# Side-chain swaps in a minibinder against a bacterial CxxH/CxxC protein

The binder covers a largely helical surface of a bacterial CxxH/CxxC protein, where aromatic and other nonpolar side chains lie between a polar loop and a group of acidic residues. No experiment lies behind what follows: all structures and effects on binding are computed.

Target sequence: MAVPNPQLDMECCTGIHTEHLCYMVSQGFDVSDEQEYKALVENAEYKCRHCGRVAGSNANLCVPVPL

Starting binder sequence: PSELEREALRIARNGPGYKGKMKVNLLFQAELERLLRERGVSVEEAIKRLQASFRAVMIMVKEDGGALTERHVRELVRRMEEIIENN

Backbone model:
Amino acid sequence: MAVPNPQLDMECCTGIHTEHLCYMVSQGFDVSDEQEYKALVENAEYKCRHCGRVAGSNANLCVPVPL
Amino acid sequence: PSELEREALRIARNGPGYKGKMKVNLLFQAELERLLRERGVSVEEAIKRLQASFRAVMIMVKEDGGALTERHVRELVRRMEEIIENN
């Protein structure tokens, strides 16, 4: 039985997955290049099952599921 | 470190957005991995420390107007050297 997100898994990708939002945040690109980061999050169609971040492309998420 | 700095600045000038900064960070990570593997030291914790260093420097980049400059590259080198020395 799947647990319906009772506590978000905050151990989403922190490695070298350079196209993933979690990688970008770990390196600070959400701060240094805020507008570019926001563009990746806009018009979200996918959500990462692990960290809950959303993106317009599943390529930017470690474990993408459709919204 | 001088060759690393020159390559990092070349990359930053050619790509000033986050993709350029990402390539700079990958360059530093590859160099850290190379140096630590020569010493037979596990790289996993060092990479985490380097990631924290990248984030700290990217905050400085934002405060300085958003461009990755020589000052930031020198700071990344200094922080990477500390990581190496503490292993």
């Amino acid at each position: 039985m799947a647990v319906p997100n009772p506590q978000l898994d905050m151990e989403c990708c922190t490695g070298i997955h350079t196209e993933h939002l979690c990688y970008m945040v770990s390196q600070g690109f959400d701060v240094s290049d805020e507008q570019e980061y926001k563009a990746l999050v806009e018009n979200a169609e996918y959500k990462c099952r692990h960290c809950g971040r959303v993106a317009g492309s599943n390529a930017n998420l470690c474990v993408p599921v459709p919204l | 470190p001088s060759e690393l700095e020159r390559e990092a600045l070349r990359i930053a000038r050619n790509g000033p957005g986050y993709k350029g900064k990402m390539k700079v960070n990958l360059l530093f990570q590859a160099e850290l991995e190379r140096l630590l593997r020569e010493r037979g030291v596990s790289v996993e914790e060092a990479i985490k420390r380097l990631q924290a260093s990248f984030r700290a420097v990217m905050i400085m980049v934002k405060e300085d107007g958003g461009a990755l400059t020589e000052r930031h590259v020198r700071e990344l080198v200094r922080r990477m050297e500390e990581i190496i020395e503490n292993n």

The 87-residue binder meets this surface with its second helix, through Y18, K21, M22, N25 and L26, and its third, through F54, R55, M58 and K62. Each candidate is built from and compared with the parent, the best design so far. Swaps always name binder residues, and their contact partners belong to the target.

## M58R

Binder M58, in the third helix, rests against target G28, F29 and S32. The model suggests that M58R lowers affinity for the target, and the swap is dropped. The candidate cannot be placed reliably, so its contacts are unknown. A charged group is probably hard to accommodate against backbone and an aromatic ring.

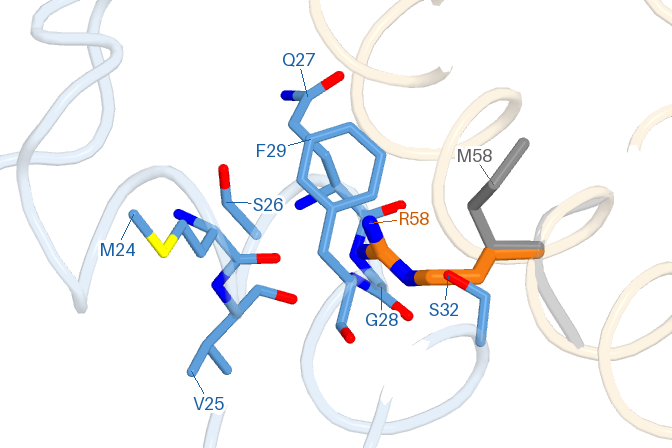
M58R laid onto the parent's pose near target G28, F29 and S32, with the old side chain gray, the new one orange and target residues blue. Here and below, any dashes link polar atoms that lie close in one sampled model; only those that persist from model to model count as bonds in the text.

## Q51R

Binder Q51, also in the third helix, only grazes target T14, G15, S26 and Q27. Q51R seems favorable to predicted binding, and the candidate becomes the parent. Arginine hydrogen-bonds to the backbone of target T14 and lies against Q27. Binder N25 and Q29 gain hydrogen bonds to target Y23, although binder Y18 loses its backbone bond to E36. Arginine's reach may help in this parent, but so may the surrounding adjustments.

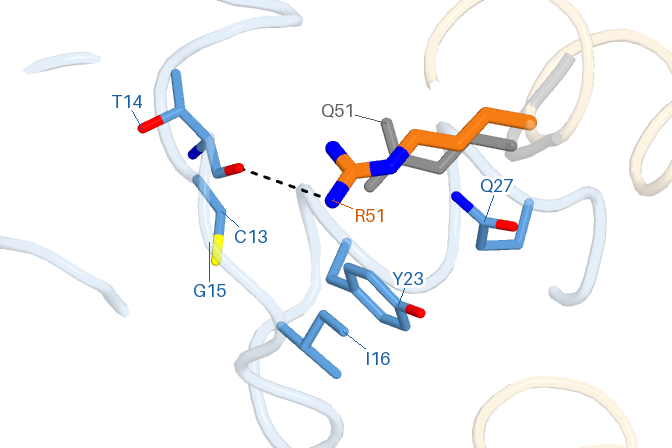
Q51R near target T14, G15, Y23 and Q27.

## R55W/M58F

Binder R55 hydrogen-bonds to the backbone of target V25, touches Q27 and G28, and forms a salt bridge with D30, while M58 covers G28, F29 and S32. Against the parent, R55W/M58F is predicted to bind far more weakly and is discarded. No dependable pose emerges. Lost polar contacts or crowding by the rings could be responsible.

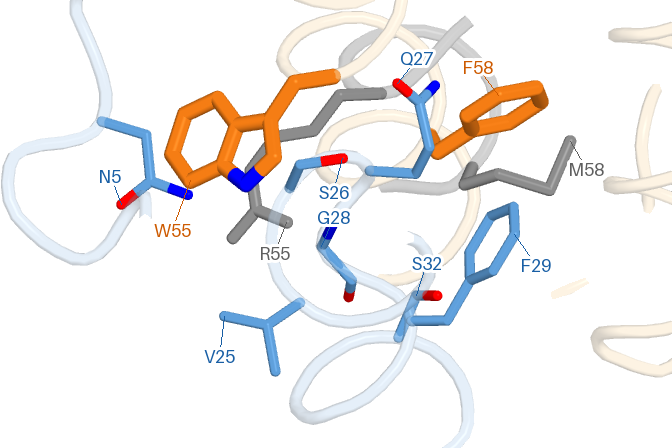
R55W/M58F near target V25, Q27, G28, F29 and S32.

## G17H

Binder G17, in the loop before the second helix, has only slight contact with target D33. Modelled binding under G17H is preserved, and the parent stands. Histidine engages D33 no more closely, suggesting a peripheral position. Elsewhere, binder K21 regains contact with target S32, while N25 loses several contacts.

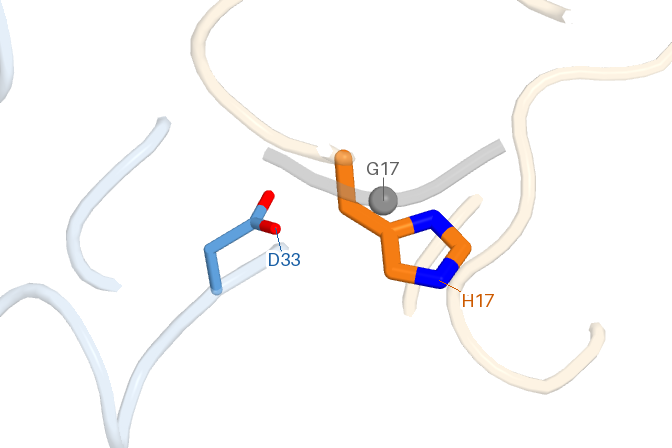
G17H beside target D33.

## L26A/K62E

Binder L26 leans on target T18, and K62 touches V31 and forms a salt bridge with E34. If L26A/K62E is introduced, binding is expected to weaken sharply, so neither swap is kept. The model finds no trustworthy arrangement. Alanine removes nonpolar surface and glutamate may repel target E34, but their effects cannot be separated.

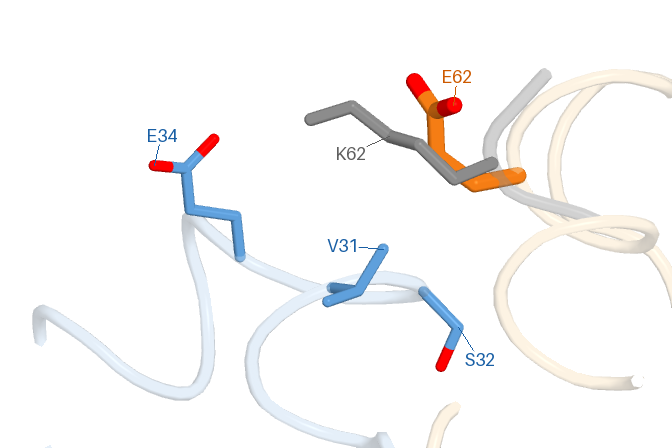
K62E near target V31, S32 and E34.

## M22V/M58L

Binder M22, in the second helix, contacts target T18 and F29, and M58 meets F29 from the third helix. The model suggests that M22V/M58L leaves affinity far lower than before, and the pair is rejected. The candidate's position is uncertain. Both swaps remain hydrophobic but introduce branching, so shape may matter at one or both sites.

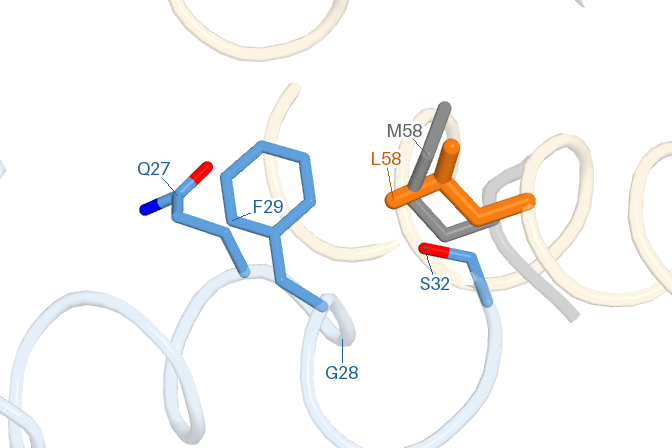
M58L near target Q27, G28, F29 and S32.

## F54S/V61L

In the third helix, binder F54 lies against target F29 and V61 against S32. F54S/V61L seems inconsequential for predicted binding and is not carried forward. Serine hydrogen-bonds to the backbone of target Q27, leucine only brushes S32, and binder N25 and Q29 lose their hydrogen bonds to Y23. The new bond may offset the missing ring.

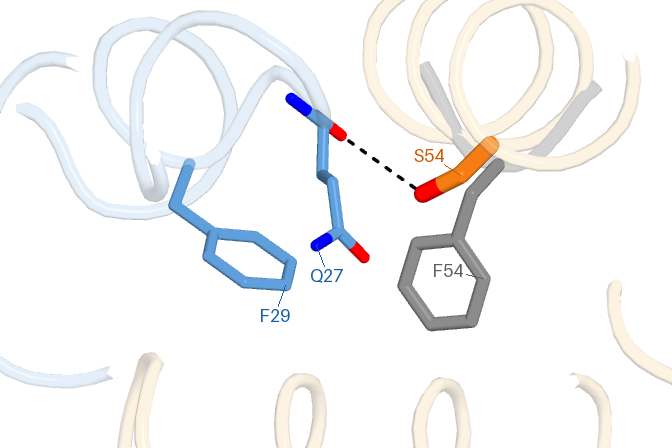
F54S beside target Q27 and F29.

## Y18K/L26P

Binder Y18 spans target M24, F29, D33 and E36, while L26 touches T18. Compared with the parent, Y18K/L26P is computed to bind much more weakly and is set aside. Its pose is unresolved. Lysine might seem suited to the nearby acids, but it probably covers M24 and F29 poorly, and proline may distort the second helix.

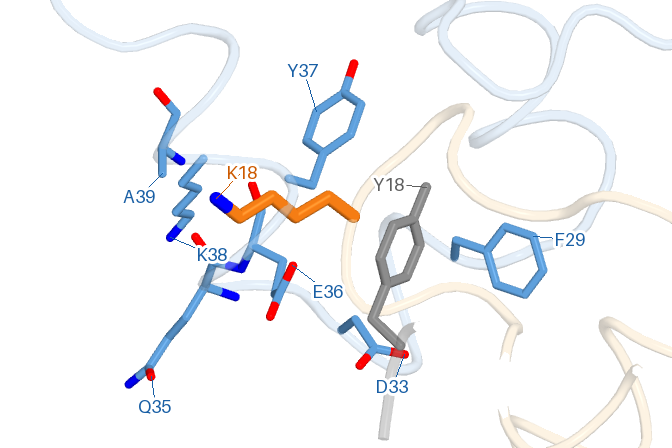
Y18K laid onto the parent's pose near target F29, D33, E36 and Y37.

## Y18I/N25H

Binder Y18 covers target M24, F29, D33 and E36, and N25 hydrogen-bonds to Y23 and Q27 while also touching F29. Predicted binding under Y18I/N25H is improved, making this the new parent. Isoleucine retains the tyrosine's partners, adds target Y37 and bonds to E36 through its backbone. Histidine keeps the hydrogen bond to Y23 and contact with Q27. A compact hydrophobe may fit better at position 18, although neither swap can be credited alone.

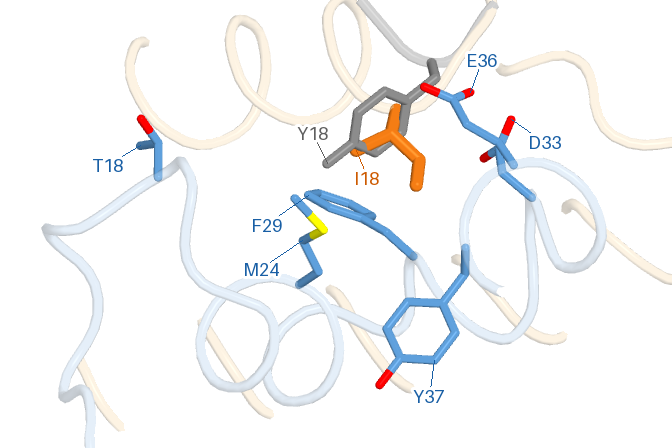
Y18I among target M24, F29, D33, E36 and Y37.

## I18R/K21H

Binder I18 sits against target M24, F29, D33, E36 and Y37, and K21 touches F29 and S32 while forming a salt bridge with D33. If I18R/K21H is introduced, binding is predicted to fall steeply, and the parent is retained. No reliable complex is obtained. Arginine brings charge to a partly nonpolar site, and the shorter, mostly neutral histidine is unlikely to sustain the salt bridge.

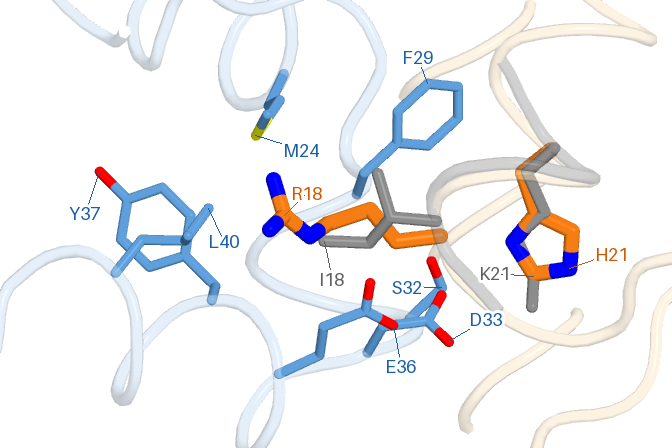
I18R/K21H laid onto the parent's pose near target M24, F29, S32, D33 and E36.

## H25Y/M58H

Binder H25 hydrogen-bonds to target Y23 and touches Q27, while M58 lies over G28, F29 and S32. The model suggests that H25Y/M58H greatly reduces affinity, and it is dropped. Tyrosine contacts target F29 in place of Y23 and Q27. Histidine 58 keeps the methionine's partners and even hydrogen-bonds to S32, but binder I18, K21 and R51 each lose some contact. Burying a polar ring may cost more than its bond returns, though the tyrosine could also be responsible.

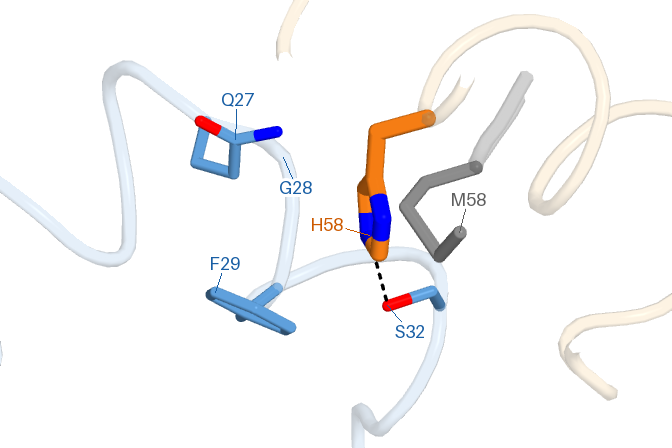
M58H near target Q27, G28, F29 and S32.

## H25P

Binder H25 lies against target Y23 and Q27, with a hydrogen bond to the former. H25P appears to have little bearing on modelled binding, so histidine stays. Proline gives up that bond but touches target Y23, Q27 and F29. Binder M22 gains a backbone hydrogen bond to Y23, which may compensate, while I18 and K21 lose some contacts.

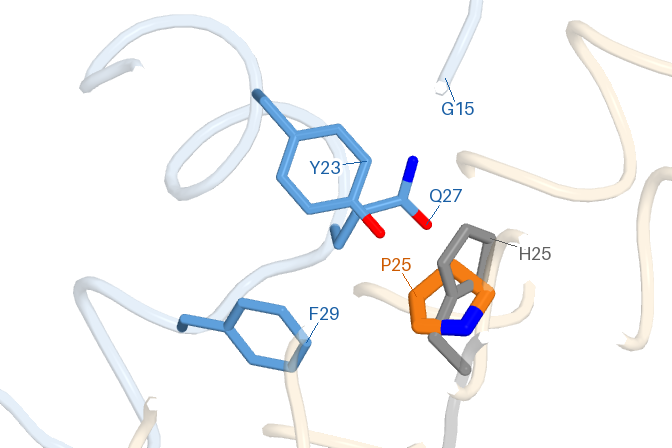
H25P near target Y23, Q27 and F29.

## P16L

Binder P16, a loop residue, makes no lasting contact with the target. P16L and the parent are equivalent in predicted binding, and the swap is not adopted. Leucine finds no partner either, which probably explains the result. Binder H25 loses its hold on target Y23, again without evident cost.

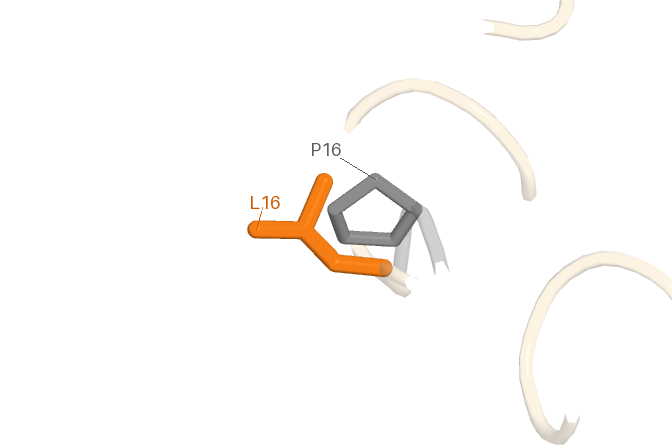
P16L, with no target residue close enough to be drawn.

## R55N

The side chain of binder R55 reaches the backbone of target V25, lies along Q27 and G28, and pairs with D30, while its backbone bonds to Q27. Computed binding under R55N is severely impaired, so arginine remains. Asparagine hydrogen-bonds to the backbone of target S26 and stays in touch with Q27, but loses V25, G28 and D30. Because this swap is made alone, it points directly to position 55, where length and charge probably both help.

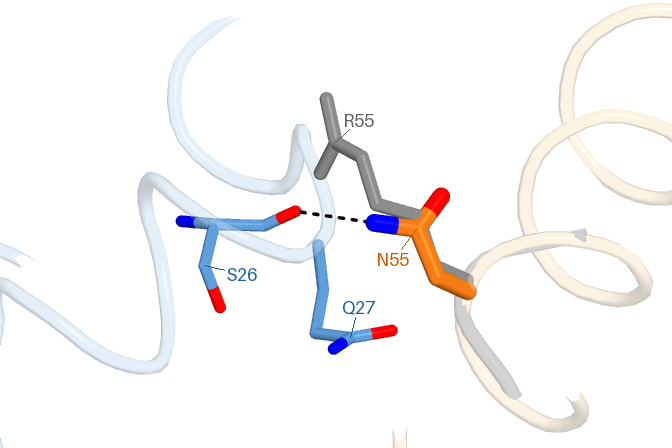
R55N near target S26 and Q27, with the old binder laid onto the new pose.

## I47L

Binder I47, in the third helix, only skims target T14. If I47L is introduced, binding is expected to stay about the same, and the parent is unchanged. Leucine has no persistent target contact, consistent with a position at the margin of the interface.

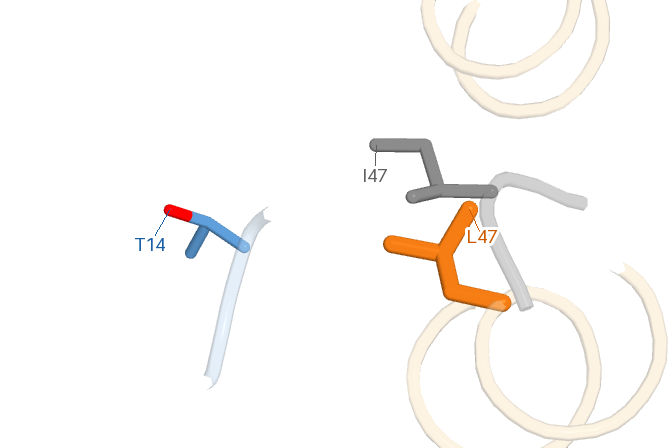
I47L beside target T14.

## K62G

Binder K62 touches target V31 and forms a salt bridge with E34. The model suggests that K62G leaves affinity where it was, and lysine is kept. Glycine only grazes target V31 and S32, so the salt bridge appears dispensable, perhaps because water competes for these charges. The earlier loss with L26A/K62E therefore more likely reflects repulsion or the shortening of binder L26.

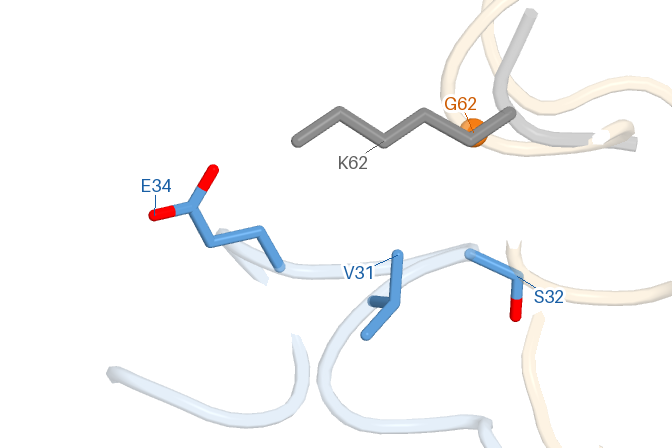
K62G near target V31, S32 and E34.

## M22V

In the current parent, binder M22 contacts target T18 and Y23. On its own, M22V seems favorable to predicted binding, and this candidate becomes the parent. Valine keeps both partners and adds target F29, so a short, less flexible hydrophobe may fit more snugly. This casts suspicion on M58L in the earlier M22V/M58L pair, although that pair had a different parent.

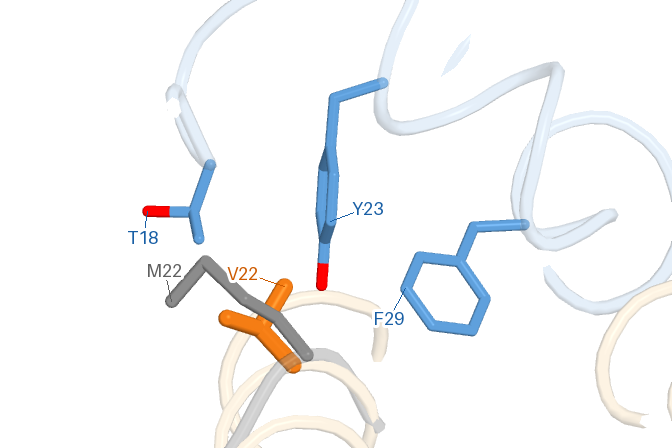
M22V among target T18, Y23 and F29.

## R51Q

Binder R51 hydrogen-bonds to the backbone of target T14 and touches S26. R51Q, which restores the original residue, is predicted to match the parent, and arginine is retained. Glutamine now hydrogen-bonds to target S26, something it did not do at the start. The earlier advantage of arginine thus seems to depend on the rest of the interface.

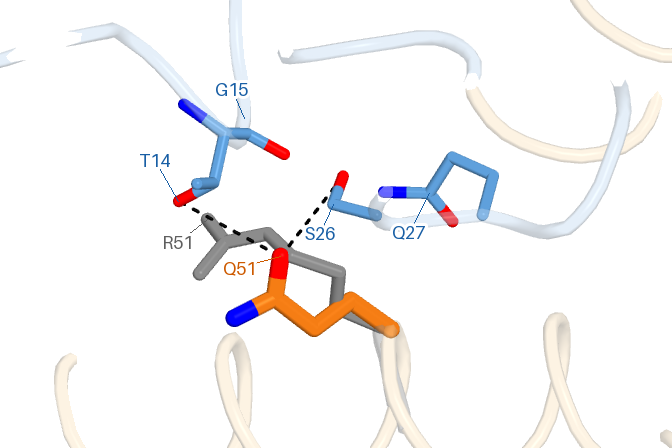
R51Q near target T14, G15, S26 and Q27.

## I18W/K62H

Binder I18 contacts target M24, F29, D33, E36 and Y37, and K62 touches V31 and pairs with E34. Modelled binding under I18W/K62H is greatly impaired, and both swaps are rejected. Tryptophan gains target T18 and a backbone bond to D33 but loses Y37. Histidine trades the salt bridge for a hydrogen bond to the backbone of V31. These contacts do not explain so large a loss. Since position 62 tolerates glycine, tryptophan's bulk is a plausible but unisolated cause.

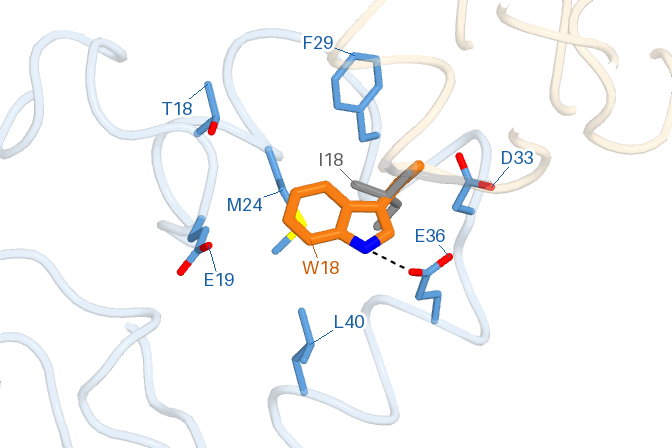
I18W near target T18, M24, F29, D33 and E36.

## The final design and the target's preferences

The best design carries Y18I/M22V/N25H/Q51R. It is predicted to bind far better than the starting binder, and its interface is modelled with confidence.

Final binder sequence: PSELEREALRIARNGPGIKGKVKVHLLFQAELERLLRERGVSVEEAIKRLRASFRAVMIMVKEDGGALTERHVRELVRRMEEIIENN

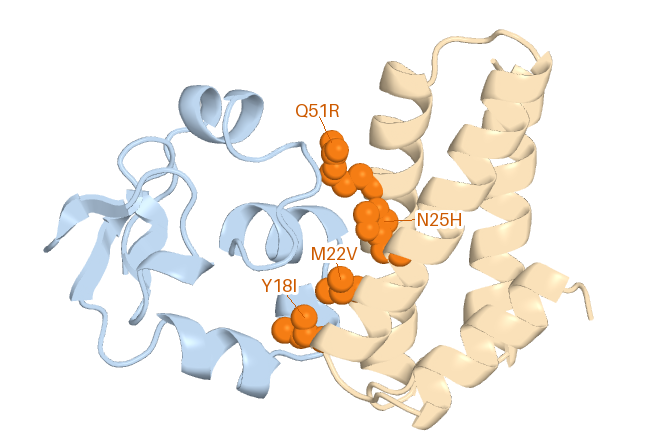
The final complex, with the target pale blue, the binder pale orange and the side chains that differ from the start as orange spheres.

The predictions favor nonpolar side chains of modest size around target F29: valine at binder position 22, isoleucine at 18 (introduced together with histidine at 25) and unbranched methionine at 58. They also favor arginine at 55, reaching along target V25, Q27 and G28. Binder K21, paired with target D33, and L26, against T18, are worth keeping, although neither is varied alone.

Other positions allow more freedom. Binder position 51 accepts a long hydrogen-bonding side chain, arginine or glutamine in the final context, and position 25 can face target Y23 with histidine or proline. Positions 16, 17, 47, 54, 61 and 62 each tolerate a swap.

The predictions argue most directly against shortening binder R55 or placing arginine at 58. On the weaker evidence of paired swaps, they also discourage other replacements of M58, positive charge or tryptophan at 18, alanine or proline at 26, and an acid facing target E34.